# Nanobody design against the cytotoxic translational repressor of a bacterial toxin-antitoxin stability system

Target, the cytotoxic translational repressor: MQSSRRVLFTQEFKRNIKNLAKKYRSIRADLTPYITQLENGELPGDQIPGIEQHVYKVRVPNQSAGKGKRGGFRMIYYLKLKEEIILLSMYSKTIKTDISIEEITQIIKNNS

Starting nanobody, numbered sequentially along the chain: QVQLVESGGGLVQTGDSLRLSCAASGRTSSIRYMGWFRQAPGKERELVAAINLRTGSTYYADFAKGRFTISRDNAKNMLYLRMSSLKPEDTAVYYCAALTRDIDPEDPEWYQYWGQGTQVTVSS

Here is the predicted structure of the unmutated complex.
Amino acid sequence: MQSSRRVLFTQEFKRNIKNLAKKYRSIRADLTPYITQLENGELPGDQIPGIEQHVYKVRVPNQSAGKGKRGGFRMIYYLKLKEEIILLSMYSKTIKTDISIEEITQIIKNNS
Amino acid sequence: QVQLVESGGGLVQTGDSLRLSCAASGRTSSIRYMGWFRQAPGKERELVAAINLRTGSTYYADFAKGRFTISRDNAKNMLYLRMSSLKPEDTAVYYCAALTRDIDPEDPEWYQYWGQGTQVTVSS
Repeated sequence: MQSSRRVLFTQEFKRNIKNLAKKYRSIRADLTPYITQLENGELPGDQIPGIEQHVYKVRVPNQSAGKGKRGGFRMIYYLKLKEEIILLSMYSKTIKTDISIEEITQIIKNNS
Repeated sequence: QVQLVESGGGLVQTGDSLRLSCAASGRTSSIRYMGWFRQAPGKERELVAAINLRTGSTYYADFAKGRFTISRDNAKNMLYLRMSSLKPEDTAVYYCAALTRDIDPEDPEWYQYWGQGTQVTVSS
């Protein structure tokens, strides 16, 4: 099989990036290594327990704010198919402590 | 790895039409989206239109809807922008751009390859 893994943005994710970029101009550069890892078949971060779907949370540095992985961004993504990753949500730990299972489930439902 | 060359810009009058062309060369099979972006003096680069090269799906900025048409010729590796009913506020440098990922074709910051730009000036 020679297909590369597809990484797709939800509308919610696009909005998250647009809003975060207003304050954190480096966010796309911070994200790019993780998109590359996903395209290459890697699954960075940890799987979120308690959700039927295969959903992961990964810690992303926030170079604009001088924050490493612990204090930077969180990206939530869904392994929908072997060859397909859907980016669901992104947030800054400064603004939001965590994302709930209900929020994640609603984003998946809205993009089914 | 991808080179983009725009042509077709110029000085026109309000109400005129103009067609921009963009020739893509190099590793063109990797391109997922192509787009036209513009930048007026003192303003940020903004989407005009983008197209998915595989599906033909199009994306337009609000100011372009009904006046501009993006199209492509995959066999010739050409991208086009037909602009009609031009207004002075359409005056800008217009850029052709290419994106090799299936992500956000409307966000110029994701595009990896850019032409040098072509000036469009619309006088009253």

All structures and binding outcomes described here were computational predictions, and none was measured experimentally.

## 1. E109→Y

In the first round, E109→Y in the nanobody's CDR3 ranked better than the starting design and became the current lead. Glutamate and tyrosine both packed against R28, on a target helix, but an aromatic ring may have offered the arginine a broader surface to rest on. The improvement came even though binder R101 lost its packing on target I35 and its hydrogen bond to target T36.

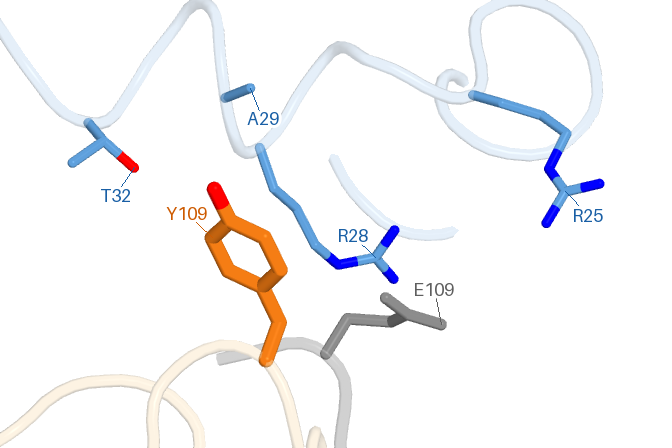
E109→Y beside target R25, R28, A29 and T32, with the old side chain in gray, the new one in orange and target residues in blue. Each close-up shows one of several predicted models, with close polar atoms joined by dashes; a bond that most other predictions lack is treated as absent in the text.

## 2. D102→Y/D107→S

The CDR3 pair D102→Y/D107→S ranked far worse than the current lead and was discarded. D102 had formed a salt bridge with target R6 and a backbone hydrogen bond with target F9, whereas tyrosine only packed on R6 and L8. D107 had packed and paired its charge with target R28, which the serine hardly reached. Removing acidic partners from these arginines was a plausible cause, although the cost could not be divided between the edits.

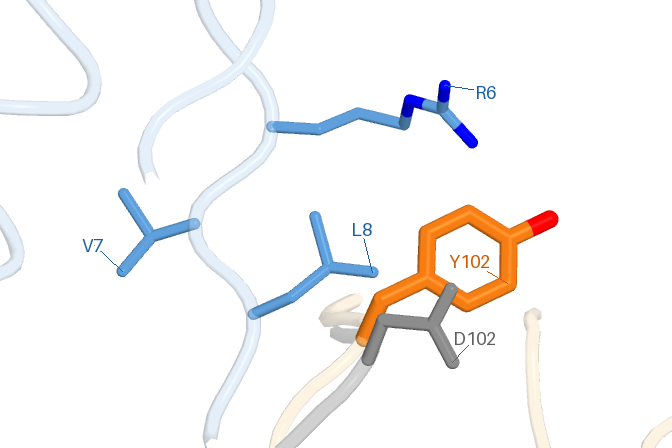
D102→Y with target R6, V7 and L8.

## 3. D102→V/I103→F

D102→V/I103→F underperformed in silico by a wide margin and was not kept. The variant could not be placed reliably on the target, so its contacts were unknown. Valine could not have reproduced the salt bridge from binder D102 to target R6, and phenylalanine may have been too bulky where binder I103 had met target F9. Either edit could have been responsible.

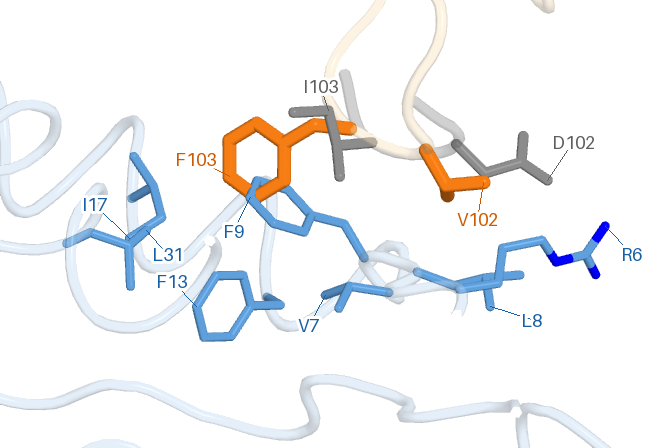
D102→V/I103→F laid onto the earlier design's pose, with target residues including R6, V7, L8 and F9.

## 4. P105→G/W110→S

Also in CDR3, P105→G/W110→S was predicted to be strongly deleterious, and the current lead stood. No dependable binding arrangement emerged. Binder P105 had only grazed target K14, but W110 had packed against target F9, R28, L31 and I35. Serine would have left most of that space empty, while glycine in place of proline may also have loosened the loop.

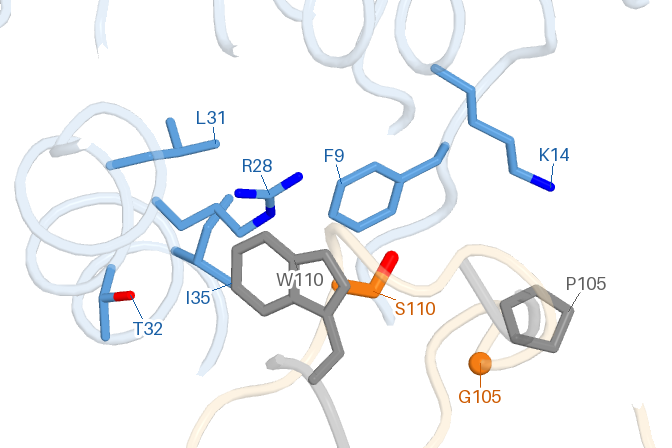
P105→G/W110→S with target F9, K14, R28, L31, T32 and I35.

## 5. W110→E

The single edit W110→E was predicted to weaken binding greatly and was rejected. The complex was again too uncertain to interpret, but this time the loss could be assigned to position 110. Although glutamate might in principle have paired with target R28, the result suggested that the largely nonpolar patch around target F9, L31 and I35 needed the broad indole ring.

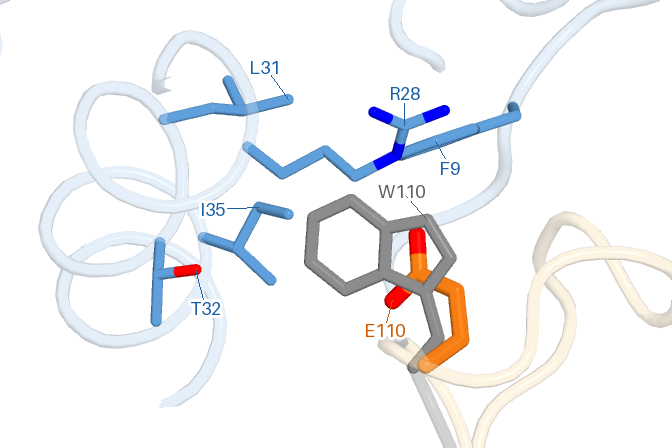
W110→E laid onto the earlier design's pose, with target F9, R28, L31, T32 and I35.

## 6. T55→D/I103→L

T55→D/I103→L outperformed the current lead in silico, and both edits were carried forward with Y109. Position 55, in CDR2, had no persistent target contact with either side chain. In CDR3, isoleucine had packed on target F9, and leucine reached V7 on the same strand as well. Binder Y109 also gained a hydrogen bond to target T32. Leucine's branching, farther from the backbone, may have fitted the strand better, though a contribution from D55 could not be excluded.

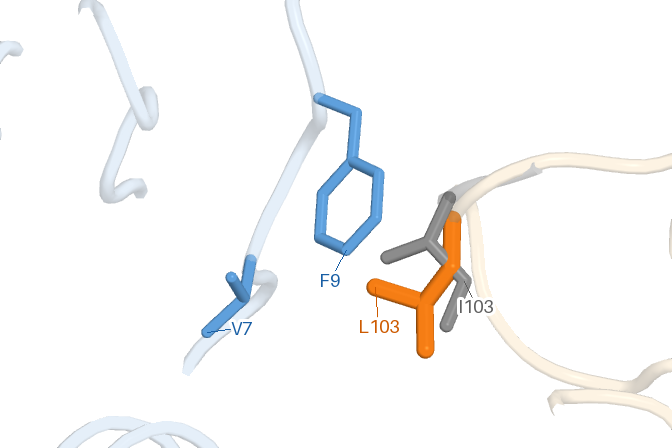
I103→L with target V7 and F9.

## 7. D104→T

On its own, the CDR3 edit D104→T ranked far worse and was dropped. Aspartate had packed on target F9 and K14, while threonine retained only F9. Neighboring contacts rearranged: binder D102 left target L8, L103 exchanged target F9 for I35, and W110 left target R28. A new salt bridge from binder E106 to K14 did not compensate. A negative charge near the lysine, or the loop shape that aspartate supported, may have been important.

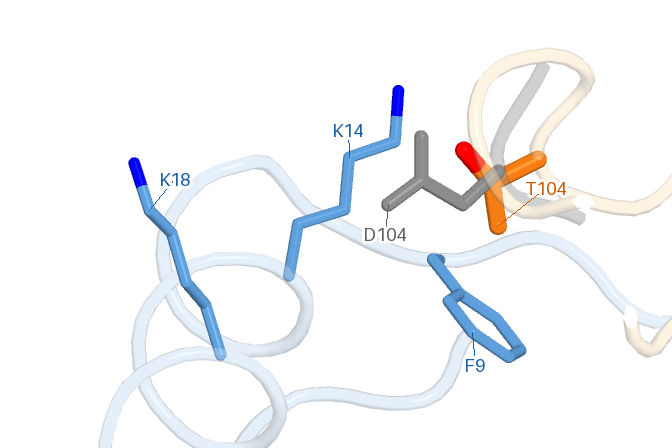
D104→T with target F9, K14 and K18.

## 8. L53→R/D104→T

A large drop in predicted binding accompanied L53→R/D104→T, leaving the current lead in place. Neither leucine nor arginine at CDR2 position 53 engaged the target consistently. T104 again packed on target F9 without K14, and binder W110 lost target L31. Because the threonine had been costly alone, it probably accounted for this result too.

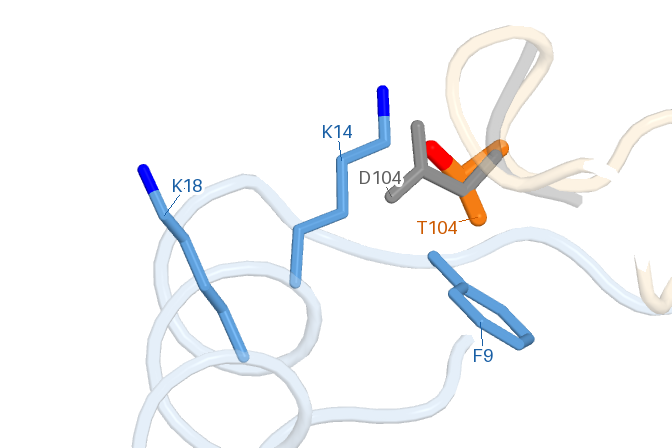
D104→T, from the variant also carrying L53→R, with target F9, K14 and K18.

## 9. S29→F/D104→T

S29→F/D104→T likewise ranked far below the current lead and was set aside. CDR1 position 29 lacked a lasting target contact before and after the edit. Here T104 kept the packing on both target F9 and K14, so the contacts did not explain the drop. Simply touching the lysine appeared insufficient, consistent with a need for aspartate's charge or shape.

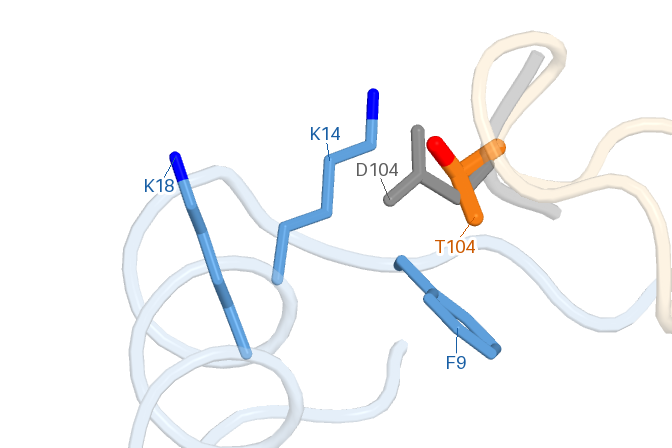
D104→T, from the variant also carrying S29→F, with target F9, K14 and K18.

## 10. I31→F

The CDR1 edit I31→F was predicted to be neutral and was not adopted. Neither the binder's isoleucine nor the phenylalanine held a contact with the target, so the added aromatic surface apparently had nothing to engage.

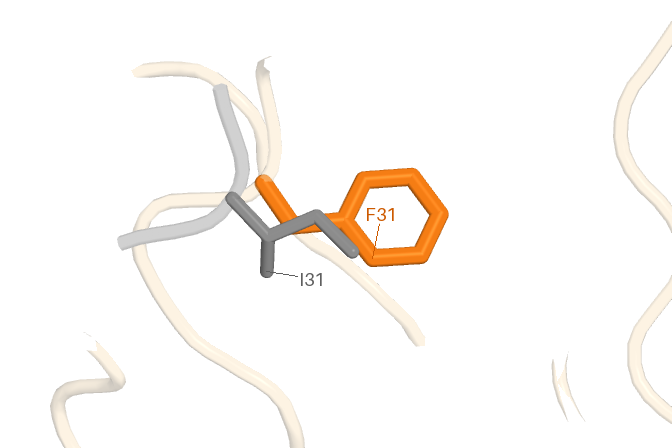
I31→F, with no target residue close enough to be drawn.

## 11. N52→Y/L103→I

N52→Y/L103→I ranked worse, and the current lead was retained. In CDR2, N52 had made no regular target contact, and tyrosine only brushed target R6. Restoring isoleucine at 103 preserved packing on target F9 but gave up V7, while binder R101 regained target I35. Together with round 6, this pointed toward leucine as the better fit, although neither round changed position 103 alone.

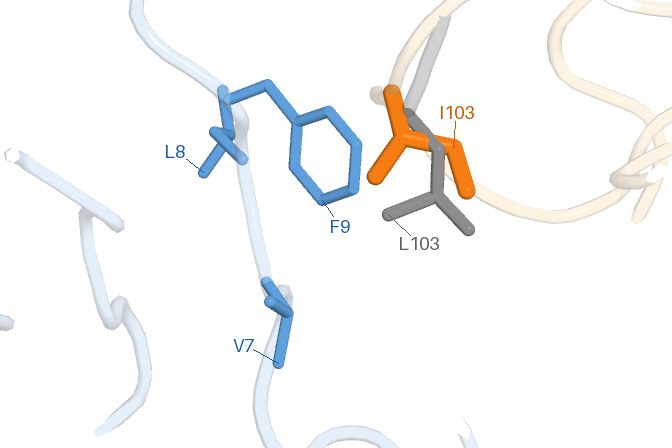
L103→I with target V7, L8 and F9.

## 12. D104→T/E106→D

The CDR3 combination D104→T/E106→D underperformed heavily in silico and was discarded. T104 kept target F9 but lost K14, and binder Y109 lost its hydrogen bond to target T32. Neither acid at 106 contacted the target steadily. An aspartate two positions along thus did not make up for D104, and the threonine's known cost obscured any effect of E106→D itself.

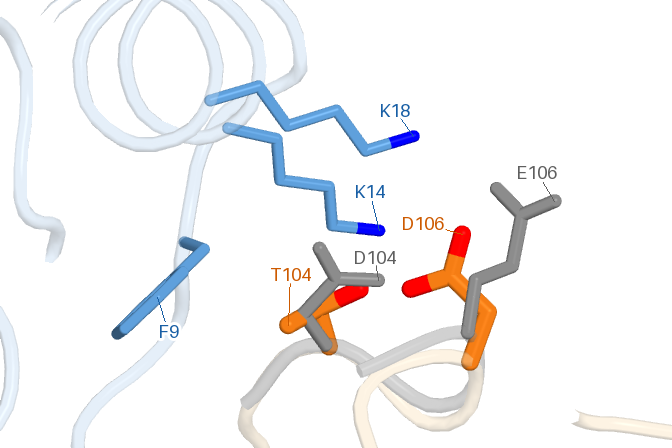
D104→T/E106→D with target F9, K14 and K18.

## 13. N52→Y/E106→D

N52→Y/E106→D was predicted to strengthen binding and became the current lead, retaining D55, L103 and Y109. The nanobody shifted on the target, and both previously unengaged positions made contact: Y52 packed on target R6 and D106 on target K14. Binder Y33 and Y59 formed hydrogen bonds to R6, binder R32 no longer lay near that like charge, and binder R101 recovered its hydrogen bond to target T36. Packing of binder D102 on target L8 and of D104 on K14 was lost.

Surrounding R6 with tyrosines while relieving charge repulsion plausibly explained the gain. Each edit had earlier appeared in a lower-ranked pair, and neither was tested alone, so the credit belonged to the combination.

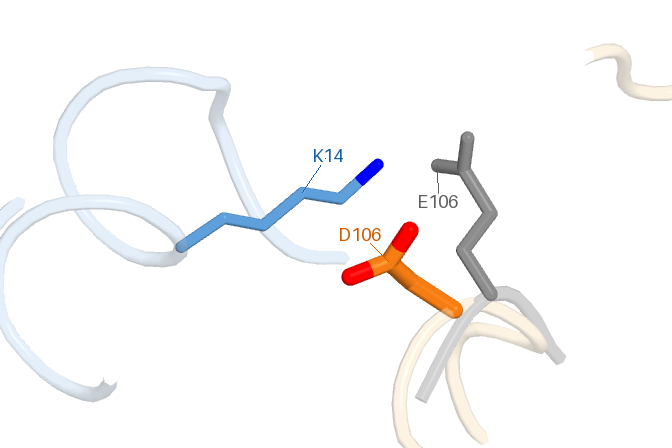
E106→D with target K14, the old binder laid onto the new pose.

## 14. R101→K

The CDR3 edit R101→K ranked far worse than the current lead and was rejected. Lysine kept the salt bridge to target E39 but lost the hydrogen bond to T36. The nanobody shifted again: its Y33, Y52 and Y59 all released target R6, and its R32 returned close to that positive charge. Renewed packing of binder D102 on target L8 and D104 on K14 did not offset this. Arginine's branched guanidinium group may have held the nanobody's orientation in a way that charge alone could not.

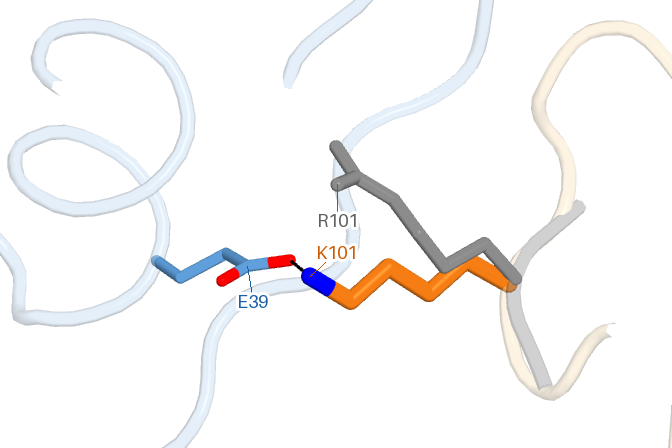
R101→K with target E39, the old binder laid onto the new pose.

## 15. D104→Y/W110→Y

D104→Y/W110→Y was predicted to weaken binding substantially and was not carried forward. In the current lead, D104 had hydrogen-bonded to the backbone of target F9 and formed a salt bridge with target K14. Tyrosine lost both, though it packed on and hydrogen-bonded to K14 and kept the main-chain bond to target V7. Binder D106 took up a salt bridge with K14.

W110 had packed on target F9, R28 and I35 and hydrogen-bonded to T32, whereas Y110 only skimmed these residues. A smaller aromatic ring seemed unable to fill the site, but either edit could have driven the decline.

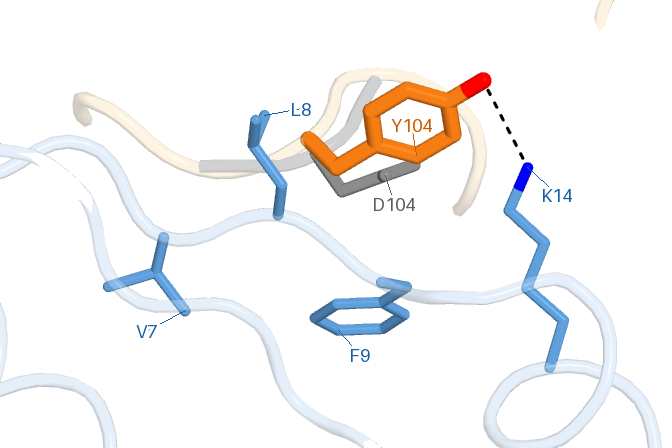
D104→Y with target V7, L8, F9 and K14.

## 16. D106→M/D107→Y

With D106→M/D107→Y in CDR3, the design ranked far worse and the current lead was unchanged. D106 had packed on target K14, and D107 had packed and formed a salt bridge with target R28. The variant's placement was too uncertain to assign new contacts. Larger, uncharged side chains probably suited these basic neighbors poorly, though their separate effects were unresolved.

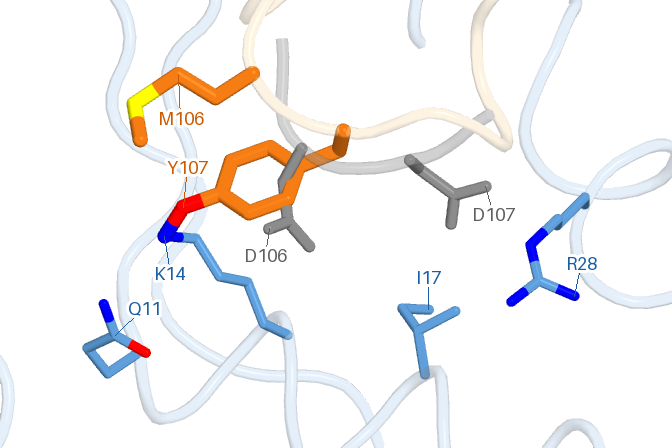
D106→M/D107→Y with target Q11, K14, I17 and R28.

## The final design and the target's preferences

The best design came from round 13 and carried N52→Y/T55→D/I103→L/E106→D/E109→Y. It ranked far better than the starting nanobody, and its interface was predicted with confidence.

Final sequence: QVQLVESGGGLVQTGDSLRLSCAASGRTSSIRYMGWFRQAPGKERELVAAIYLRDGSTYYADFAKGRFTISRDNAKNMLYLRMSSLKPEDTAVYYCAALTRDLDPDDPYWYQYWGQGTQVTVSS

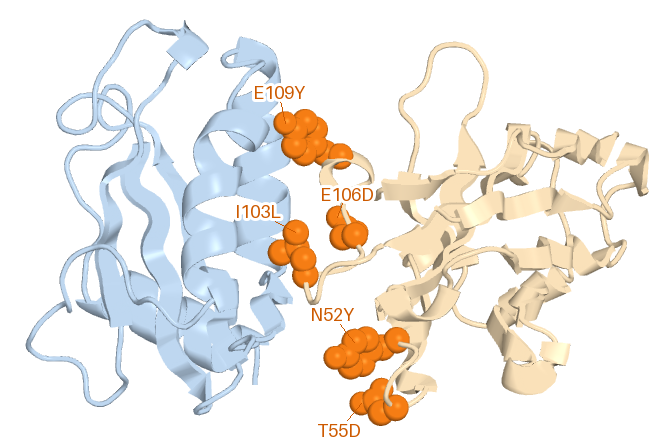
The final complex, with the target in pale blue, the binder in pale orange and side chains that differ from the start as orange spheres.

The predictions favored a CDR3 that lay along the target's R6–F9 strand and reached the adjacent helices. Binder D102 and D104 made backbone hydrogen bonds with target V7. Leucine at 103 packed on target V7, F9 and I35, and tryptophan at 110 covered target F9, R28 and I35.

Around this nonpolar center, the predictions favored complementary charges: binder D104 and D106 at target K14, D107 at target R28, and R101 at target E39. Tyrosines suited the target's arginines, with binder Y109 on R28 and Y33, Y52 and Y59 around R6. Support from single edits was clearest for R101, D104, Y109 and W110, while the other preferences rested on paired edits or modelled contacts.

The predictions argued against shrinking W110, exchanging R101 for lysine, replacing the aspartates at 102, 104 or 107 with uncharged residues, and leaving binder R32 close to target R6. Edits away from the interface showed no benefit that could be assigned to them.